Student: A leucine sits on a loop of this target, a CENP-V/GFA domain-containing protein from Halieaceae. How does the minibinder fit around it?

The target is: MSIRGQCRCGNLQLDWHCVDLSCTPRACQCDYCREHGTTWVSKSATRVEVRVHRPALHNVVRQGSGSADFHECAHCGQVLLVTATIDGVVYGALNAALLDNPAAPPARALDYAGQDAADKLARWQQNWCYPVCFAG

The starting binder is: QPFDTRPYEAGSPLFRTLRNAIRNLVRNYRRYSREQRREARADLRELRRELRGNRAVQRLIDRALREVRRLD

Modelled complex:
């Protein structure tokens, strides 16, 4: 069972191998996410397969504290997922608005007051999807 | 899928996004397999054709193609 997602034009696509349709999206408090209203969903130890059809239109941008890569489409402008590589494993969180999951619960705010960079990475390893695999 | 022909004027947000995507492609090109290199070059040429009327994009893509050819 998988949940599909894609950017508006279909350049960036993913399959999220997760059977739990009720995973709660979270509104990240970083400058980028607060400004754009982006909400992220993930579940630990769930595989994500990403397909890029037009690599010249696949933009990767580091934002916030500089620890994560945002995967944007240069054609339609949407951000499909964020990733971080930690000890050789690619972790990720997915843009909930771009997933085909009509049963998704409302997003909730995240409270990361006082966290440093090491705390952030440990939280990602604990909560984000992995592995994220890029094909193509 | 049909390509959205939104304008990529120099200085626009979409142009800057495209420029960064192409620069990342060039930086990663050394790590690509032979097949991935072929696909990357083909995609750059297709984009050049799709945006034929935009001189800034033409120059950007032509520069990228020259750079990746030197890495081959």
């Amino acid at each position: 069972m998988s949940i599909r997602g894609q950017c508006r034009c279909g350049n960036l696509q993913l399959d999220w191998h997760c059977v739990d349709l009720s995973c709660t999206p979270r509104a990240c408090q970083c400058d980028y996410c607060r400004e754009h209203g982006t909400t992220w969903v993930s579940k630990s130890a769930t595989r994500v397969e990403v397909r890029v059809h037009r690599p010249a239109l696949h933009n990767v941008v580091r934002q916030g504290s500089g620890s994560a890569d945002f995967h944007e489409c240069a054609h339609c402008g949407q951000v499909l997922l964020v990733t971080a590589t930690i000890d050789g494993v690619v972790y990720g969180a997915l843009n909930a608005a771009l997933l085909d999951n009509p049963a998704a619960p409302p997003a909730r705010a995240l409270d990361y007051a006082g966290q440093d960079a090491a705390d952030k990475l440990a939280r990602w390893q604990q909560n984000w999807c992995y592995p994220v695999c890029f094909a193509g | 899928q049909p390509f959205d022909t939104r304008p990529y004027e120099a200085g626009s947000p979409l142009f800057r996004t495209l420029r960064n995507a192409i620069r990342n492609l060039v930086r990663n090109y050394r790590r690509y397999s032979r097949e991935q290199r072929r696909e990357a070059r083909a995609d750059l040429r297709e984009l050049r054709r799709e945006l034929r009327g935009n001189r800034a994009v033409q120059r950007l893509i032509d520069r990228a193609l020259r750079e990746v050819r030197r890495l081959d």

Tutor: All structures and binding effects here are computed predictions, not laboratory measurements. That leucine, target Leu57, meets binder Phe3 from a loop, Ala21 from helix 1 and Leu47 from helix 2. Binder Asn20 hydrogen-bonds to target Asn59, while binder Asp43 and Glu50 form salt bridges with target Arg54.

Student: What happens on swapping the binder's arginine 6 to glutamate and glutamate 50 to phenylalanine?

Tutor: Predicted binding is far weaker, with no reliable placement of the binder. Arg6 has no steady contact, but Glu50 pairs with target Arg54, so losing that charge is a plausible cause.

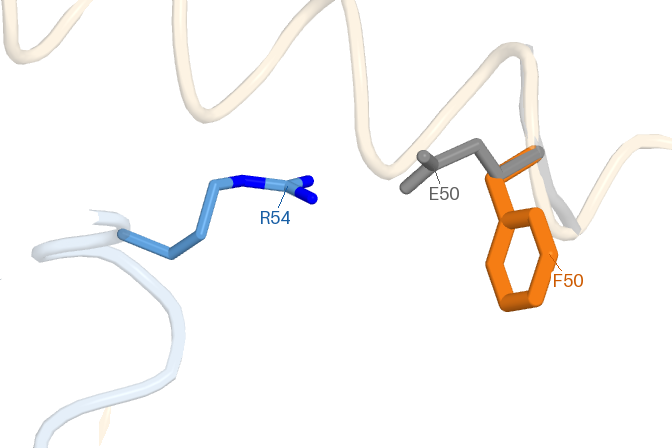
Glutamate 50 to phenylalanine is overlaid on the earlier pose, with the old side chain gray, the new orange and target Arg54 blue. The close-ups each come from a single predicted structure, whose polar contacts are dashed; the text goes by what most predictions agree on, which may be fewer bonds.

Student: And alanine 21 to valine, with glutamate 46 to aspartate?

Tutor: That mutant comes out far behind in the prediction, its docking uncertain. Ala21 nestles against target Leu57 and Asn59, where branched valine may not fit. Glu46 only grazes target Arg54.

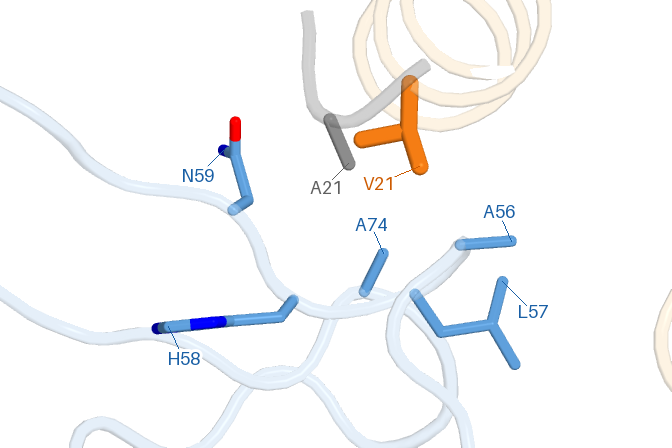
Alanine 21 to valine appears beside target Leu57 and Asn59.

Student: Phenylalanine 3 to histidine, with alanine 21 to asparagine?

Tutor: It is expected to be a much weaker binder, and no clear pose emerges. Both original residues offer target Leu57 nonpolar surface, which polar replacements probably supply poorly.

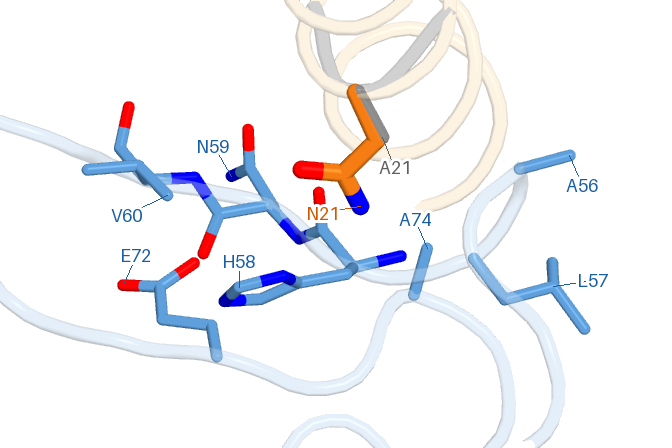
Alanine 21 to asparagine is overlaid on the earlier pose near target Leu57 and Asn59.

Student: What about alanine 21 to glutamine and aspartate 43 to glutamate?

Tutor: Predicted binding is much weaker, the arrangement unresolved. Asp43 engages both target Arg54 and the backbone of target Ala56. Glutamate keeps the charge but may overreach, and glutamine may crowd helix 1.

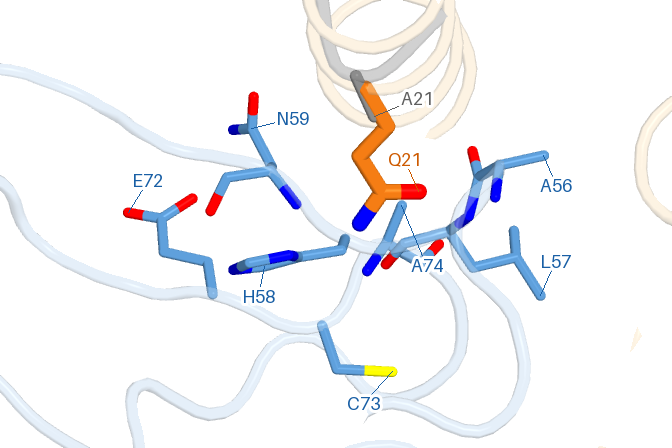
Alanine 21 to glutamine is superimposed on the earlier pose by target Leu57 and Asn59.

Student: Leucine 18 to histidine, with alanine 21 to lysine?

Tutor: This falls far behind in the prediction, without a trustworthy pose. Leu18 only brushes the target, while lysine puts a long, charged chain where alanine meets target Leu57, a likely mismatch.

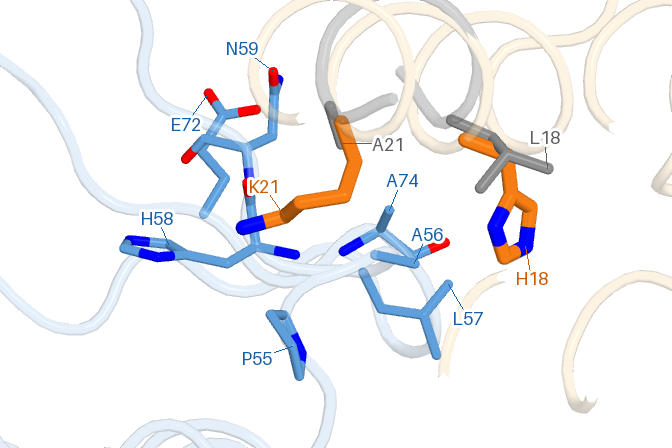
Lysine 21 and histidine 18 are overlaid on the earlier pose near target Ala56 and Leu57.

Student: Threonine 17 and alanine 21, both to leucine?

Tutor: Predicted binding is again far weaker, and the placement is unsure. Thr17 rests against target Asn59 and Ala74, a helical turn from binder Ala21. That face may lack room for two leucines.

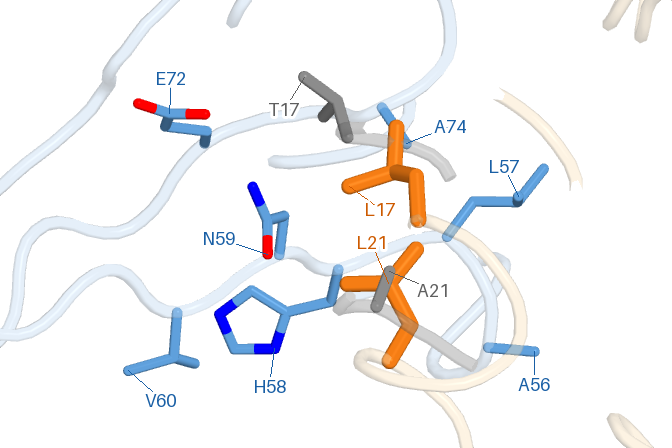
The swaps to leucine at 17 and 21 appear with target Leu57, Asn59 and Ala74.

Student: Alanine 21 to serine, with glutamate 39 to isoleucine?

Tutor: This mutant comes out ahead in the prediction and becomes the baseline. Serine keeps alanine's packing, and its small hydroxyl hydrogen-bonds to the backbone of target Ala56. On helix 2, Glu39 has no steady partner, whereas isoleucine lies against the nonpolar ring of target Pro55. Either swap could be responsible.

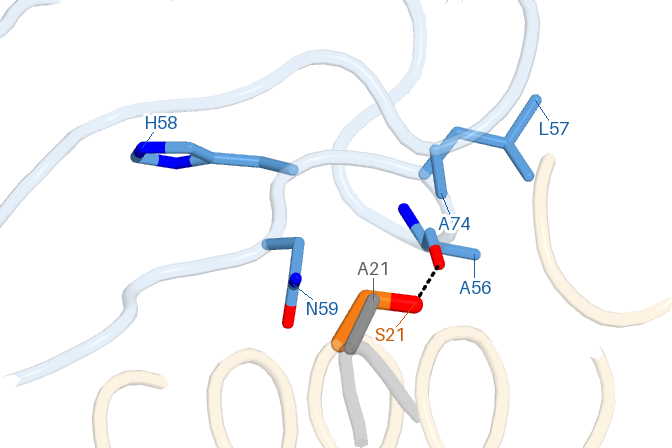
Alanine 21 to serine is shown with target Ala56, Leu57 and Asn59.

Student: How about asparagine 20 to isoleucine and asparagine 24 to lysine?

Tutor: It is expected to be a far weaker binder, with no dependable pose. Asn20 hydrogen-bonds to target Asn59 and the backbone of target Val60, which isoleucine's side chain cannot do. Lysine may also disturb Asn24's contact with that valine.

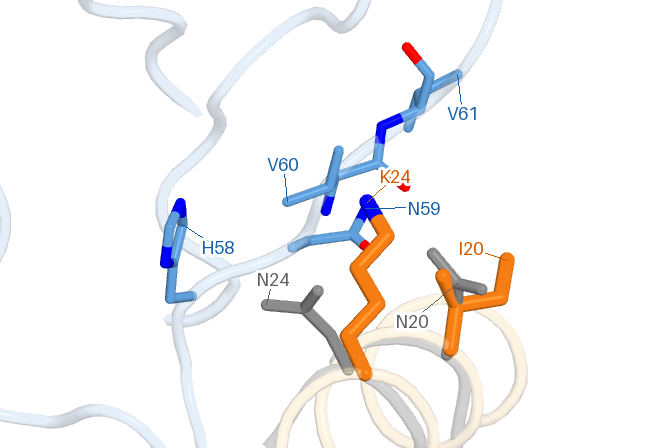
Isoleucine 20 and lysine 24 are overlaid on the earlier pose by target Asn59 and Val60.

Student: Threonine 17 and asparagine 20, both to isoleucine?

Tutor: Predicted binding is much weaker, and the docking stays undefined. Losing Asn20's hydrogen bonds is again a suspect, though added bulk at 17, beside target Ala74, could contribute.

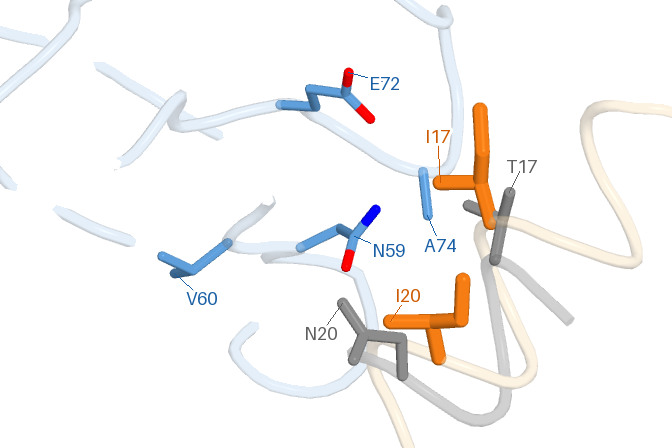
The swaps to isoleucine at 17 and 20 appear with target Asn59, Val60 and Ala74.

Student: Leucine 47 and glutamate 50, both to tyrosine?

Tutor: That lands far behind in the prediction, with no convincing fit. The rings probably disrupt Leu47's packing against target Leu57 and cost Glu50's salt bridge to target Arg54.

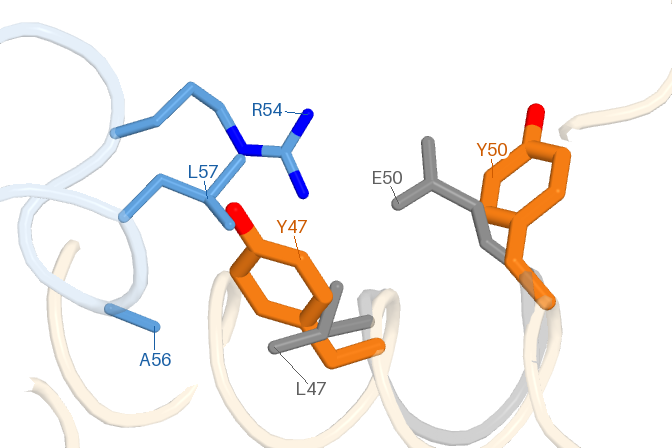
Tyrosines 47 and 50 are superimposed on the earlier pose near target Arg54 and Leu57.

Student: Glutamine 36 to leucine, with leucine 47 to isoleucine?

Tutor: Predicted binding is weaker. Leu36 settles against target Gly136, which glutamine only skims, and Ile47 keeps target Leu57 while adding target Ala56. These contacts don't explain the decline.

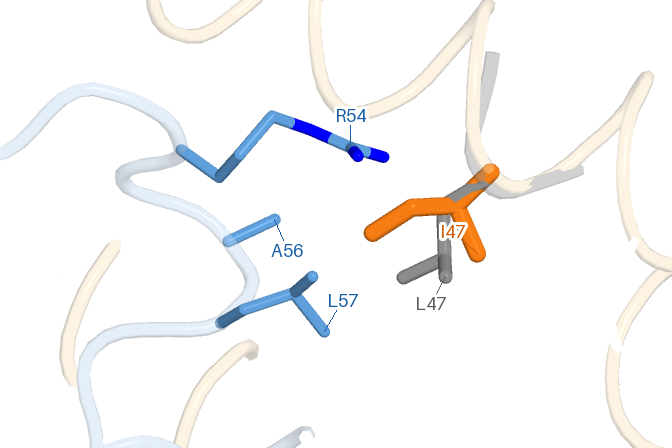
Leucine 47 to isoleucine is drawn with target Arg54, Ala56 and Leu57.

Student: What of serine 21 to asparagine and tyrosine 32 to isoleucine?

Tutor: This is expected to be a much weaker binder. Asn21 hydrogen-bonds to the target backbone at Ala56 and His58 but gives up serine's packing against target Leu57 and Asn59, and binder Asn20 loses its hydrogen bonds. Loop position 32 makes no steady contact either way, so the larger residue at 21 probably unsettles its neighbors.

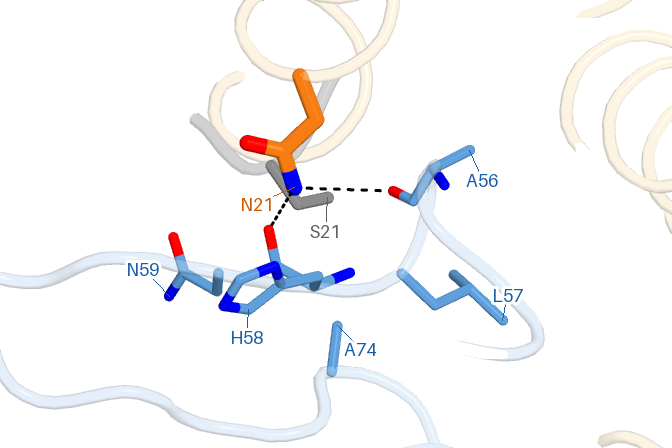
Serine 21 to asparagine appears beside target Ala56, Leu57 and His58.

Student: Phenylalanine 3 to tyrosine, with leucine 44 to phenylalanine?

Tutor: Predicted binding is far weaker, with no credible placement. Phe3 leans on target Leu57 and His75, where a hydroxyl may fit poorly. Leu44 scarcely reaches target Ala56, and a ring there might strain the binder's own packing.

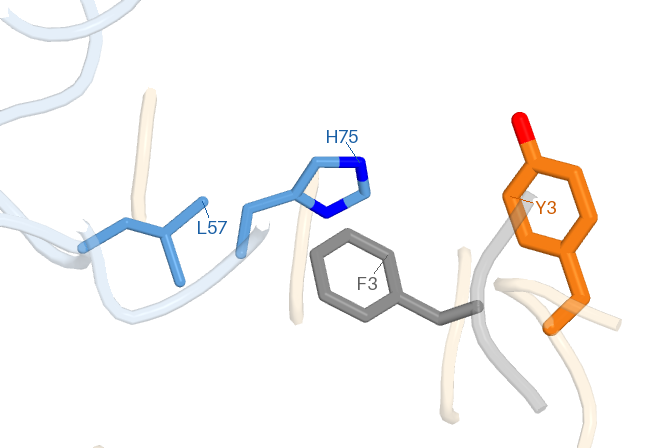
Phenylalanine 3 to tyrosine is overlaid on the earlier pose by target Leu57 and His75.

Student: Glutamate 9 to alanine, with threonine 17 to serine?

Tutor: Predicted binding is stronger, and both swaps join the baseline. Ser17 keeps threonine's contact with target Ala74 but not with target Asn59, and binder Leu14 now reaches that alanine too. A smaller side chain may let helix 1 sit closer, although the loop swap at 9, without steady contact before or after, could also matter.

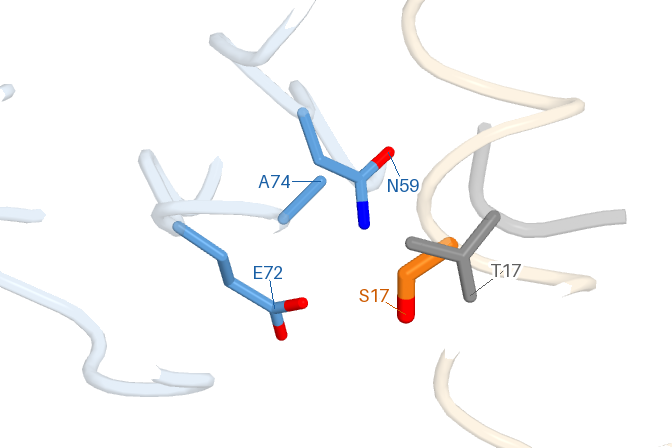
Threonine 17 to serine is shown with target Asn59, Glu72 and Ala74.

Student: Phenylalanine 3 to leucine, with proline 7 to alanine?

Tutor: The mutant comes out ahead in the prediction and is the new baseline. Phe3 by now contacts only target His75, whereas leucine also reaches target Leu57. Binder Ser21 shifts its hydrogen bond along the target backbone from Ala56 to Asn59. Position 7 has no steady contact, but removing proline may help the loop adjust.

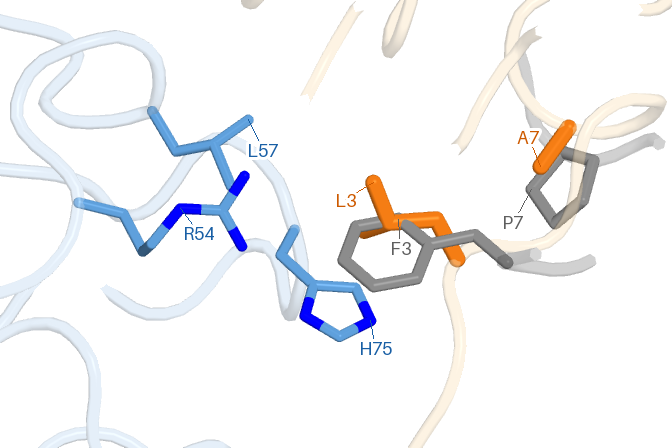
The swaps to leucine 3 and alanine 7 appear with target Arg54, Leu57 and His75.

Student: And serine 17 to isoleucine, with serine 21 to alanine?

Tutor: It is expected to be a weaker binder. Ala21 keeps the packing but lacks the hydroxyl that bonds to the target backbone. Ile17 presses on target Asn59 and Ala74, which serine now only grazes, and binder Leu14 loses its contact there, perhaps pushed away.

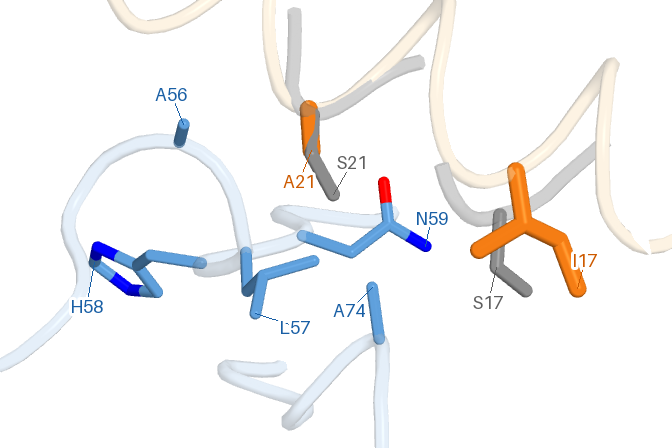
The swaps to isoleucine 17 and alanine 21 appear with target Leu57, Asn59 and Ala74.

Student: Glutamine 1 to glutamate, with leucine 47 to glutamine?

Tutor: Predicted binding is much weaker, leaving the pose in doubt. Polar glutamine probably cannot replace Leu47 against target Leu57, and the new charge may alter Gln1's contact with target His75.

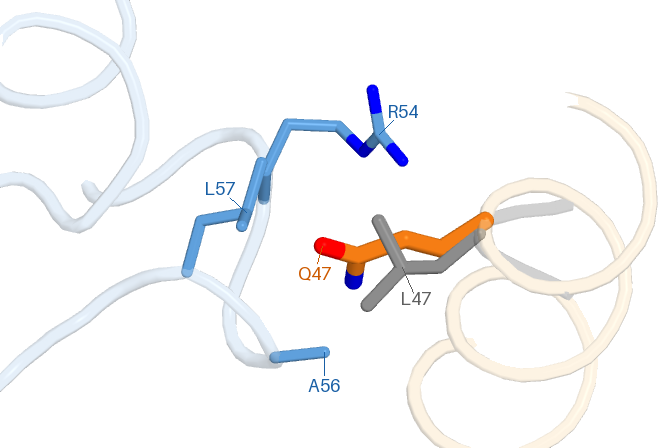
Leucine 47 to glutamine is overlaid on the earlier pose near target Arg54 and Leu57.

Student: Alanine 40 to arginine, with glutamate 46 to valine?

Tutor: It comes out about level in the prediction, so the baseline stands. Arg40 lies against target Pro55, which alanine hardly reaches, and hydrogen-bonds to target His58. Position 46 still only skims target Arg54. Binder Tyr8 and Leu14 trade target Ala74 for His75, which binder Leu3 releases, so gains and losses may cancel.

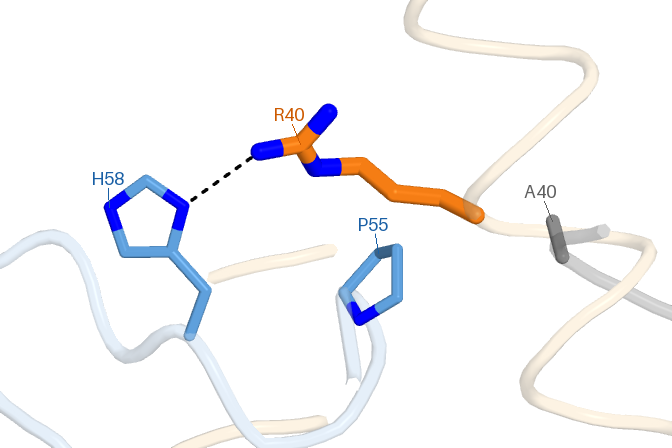
Alanine 40 to arginine is drawn with target Pro55 and His58.

Student: Which design is best overall?

Tutor: The one carrying Leu3, Ala7, Ala9, Ser17, Ser21 and Ile39, predicted to bind far more strongly than the start: QPLDTRAYAAGSPLFRSLRNSIRNLVRNYRRYSREQRRIARADLRELRRELRGNRAVQRLIDRALREVRRLD

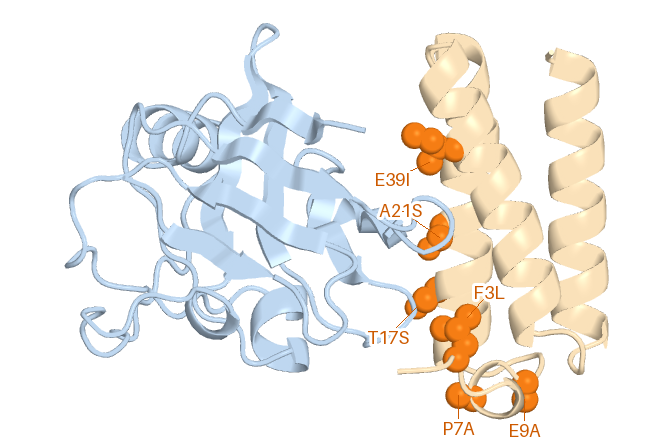
The final complex shows the target pale blue, the binder pale orange and the changed side chains as orange spheres.

Student: So what does this target want from a binder?

Tutor: The predictions favor nonpolar cover for its loop: binder leucines at 3 and 47 against target Leu57, and binder Leu25 and Ile39 against target Pro55. They favor polar partners alongside, with binder Asn20 bonding to target Asn59 and Val60, and binder Asp43 and Glu50 pairing with target Arg54. Binder positions 17 and 21 do best small, with serine at 21 bonding to the target backbone.

Because the swaps come in pairs, each preference is an inference. Still, the predictions argue against anything larger than serine at 21, isoleucine at 20, an aromatic ring at 50, or replacing the leucine at 47.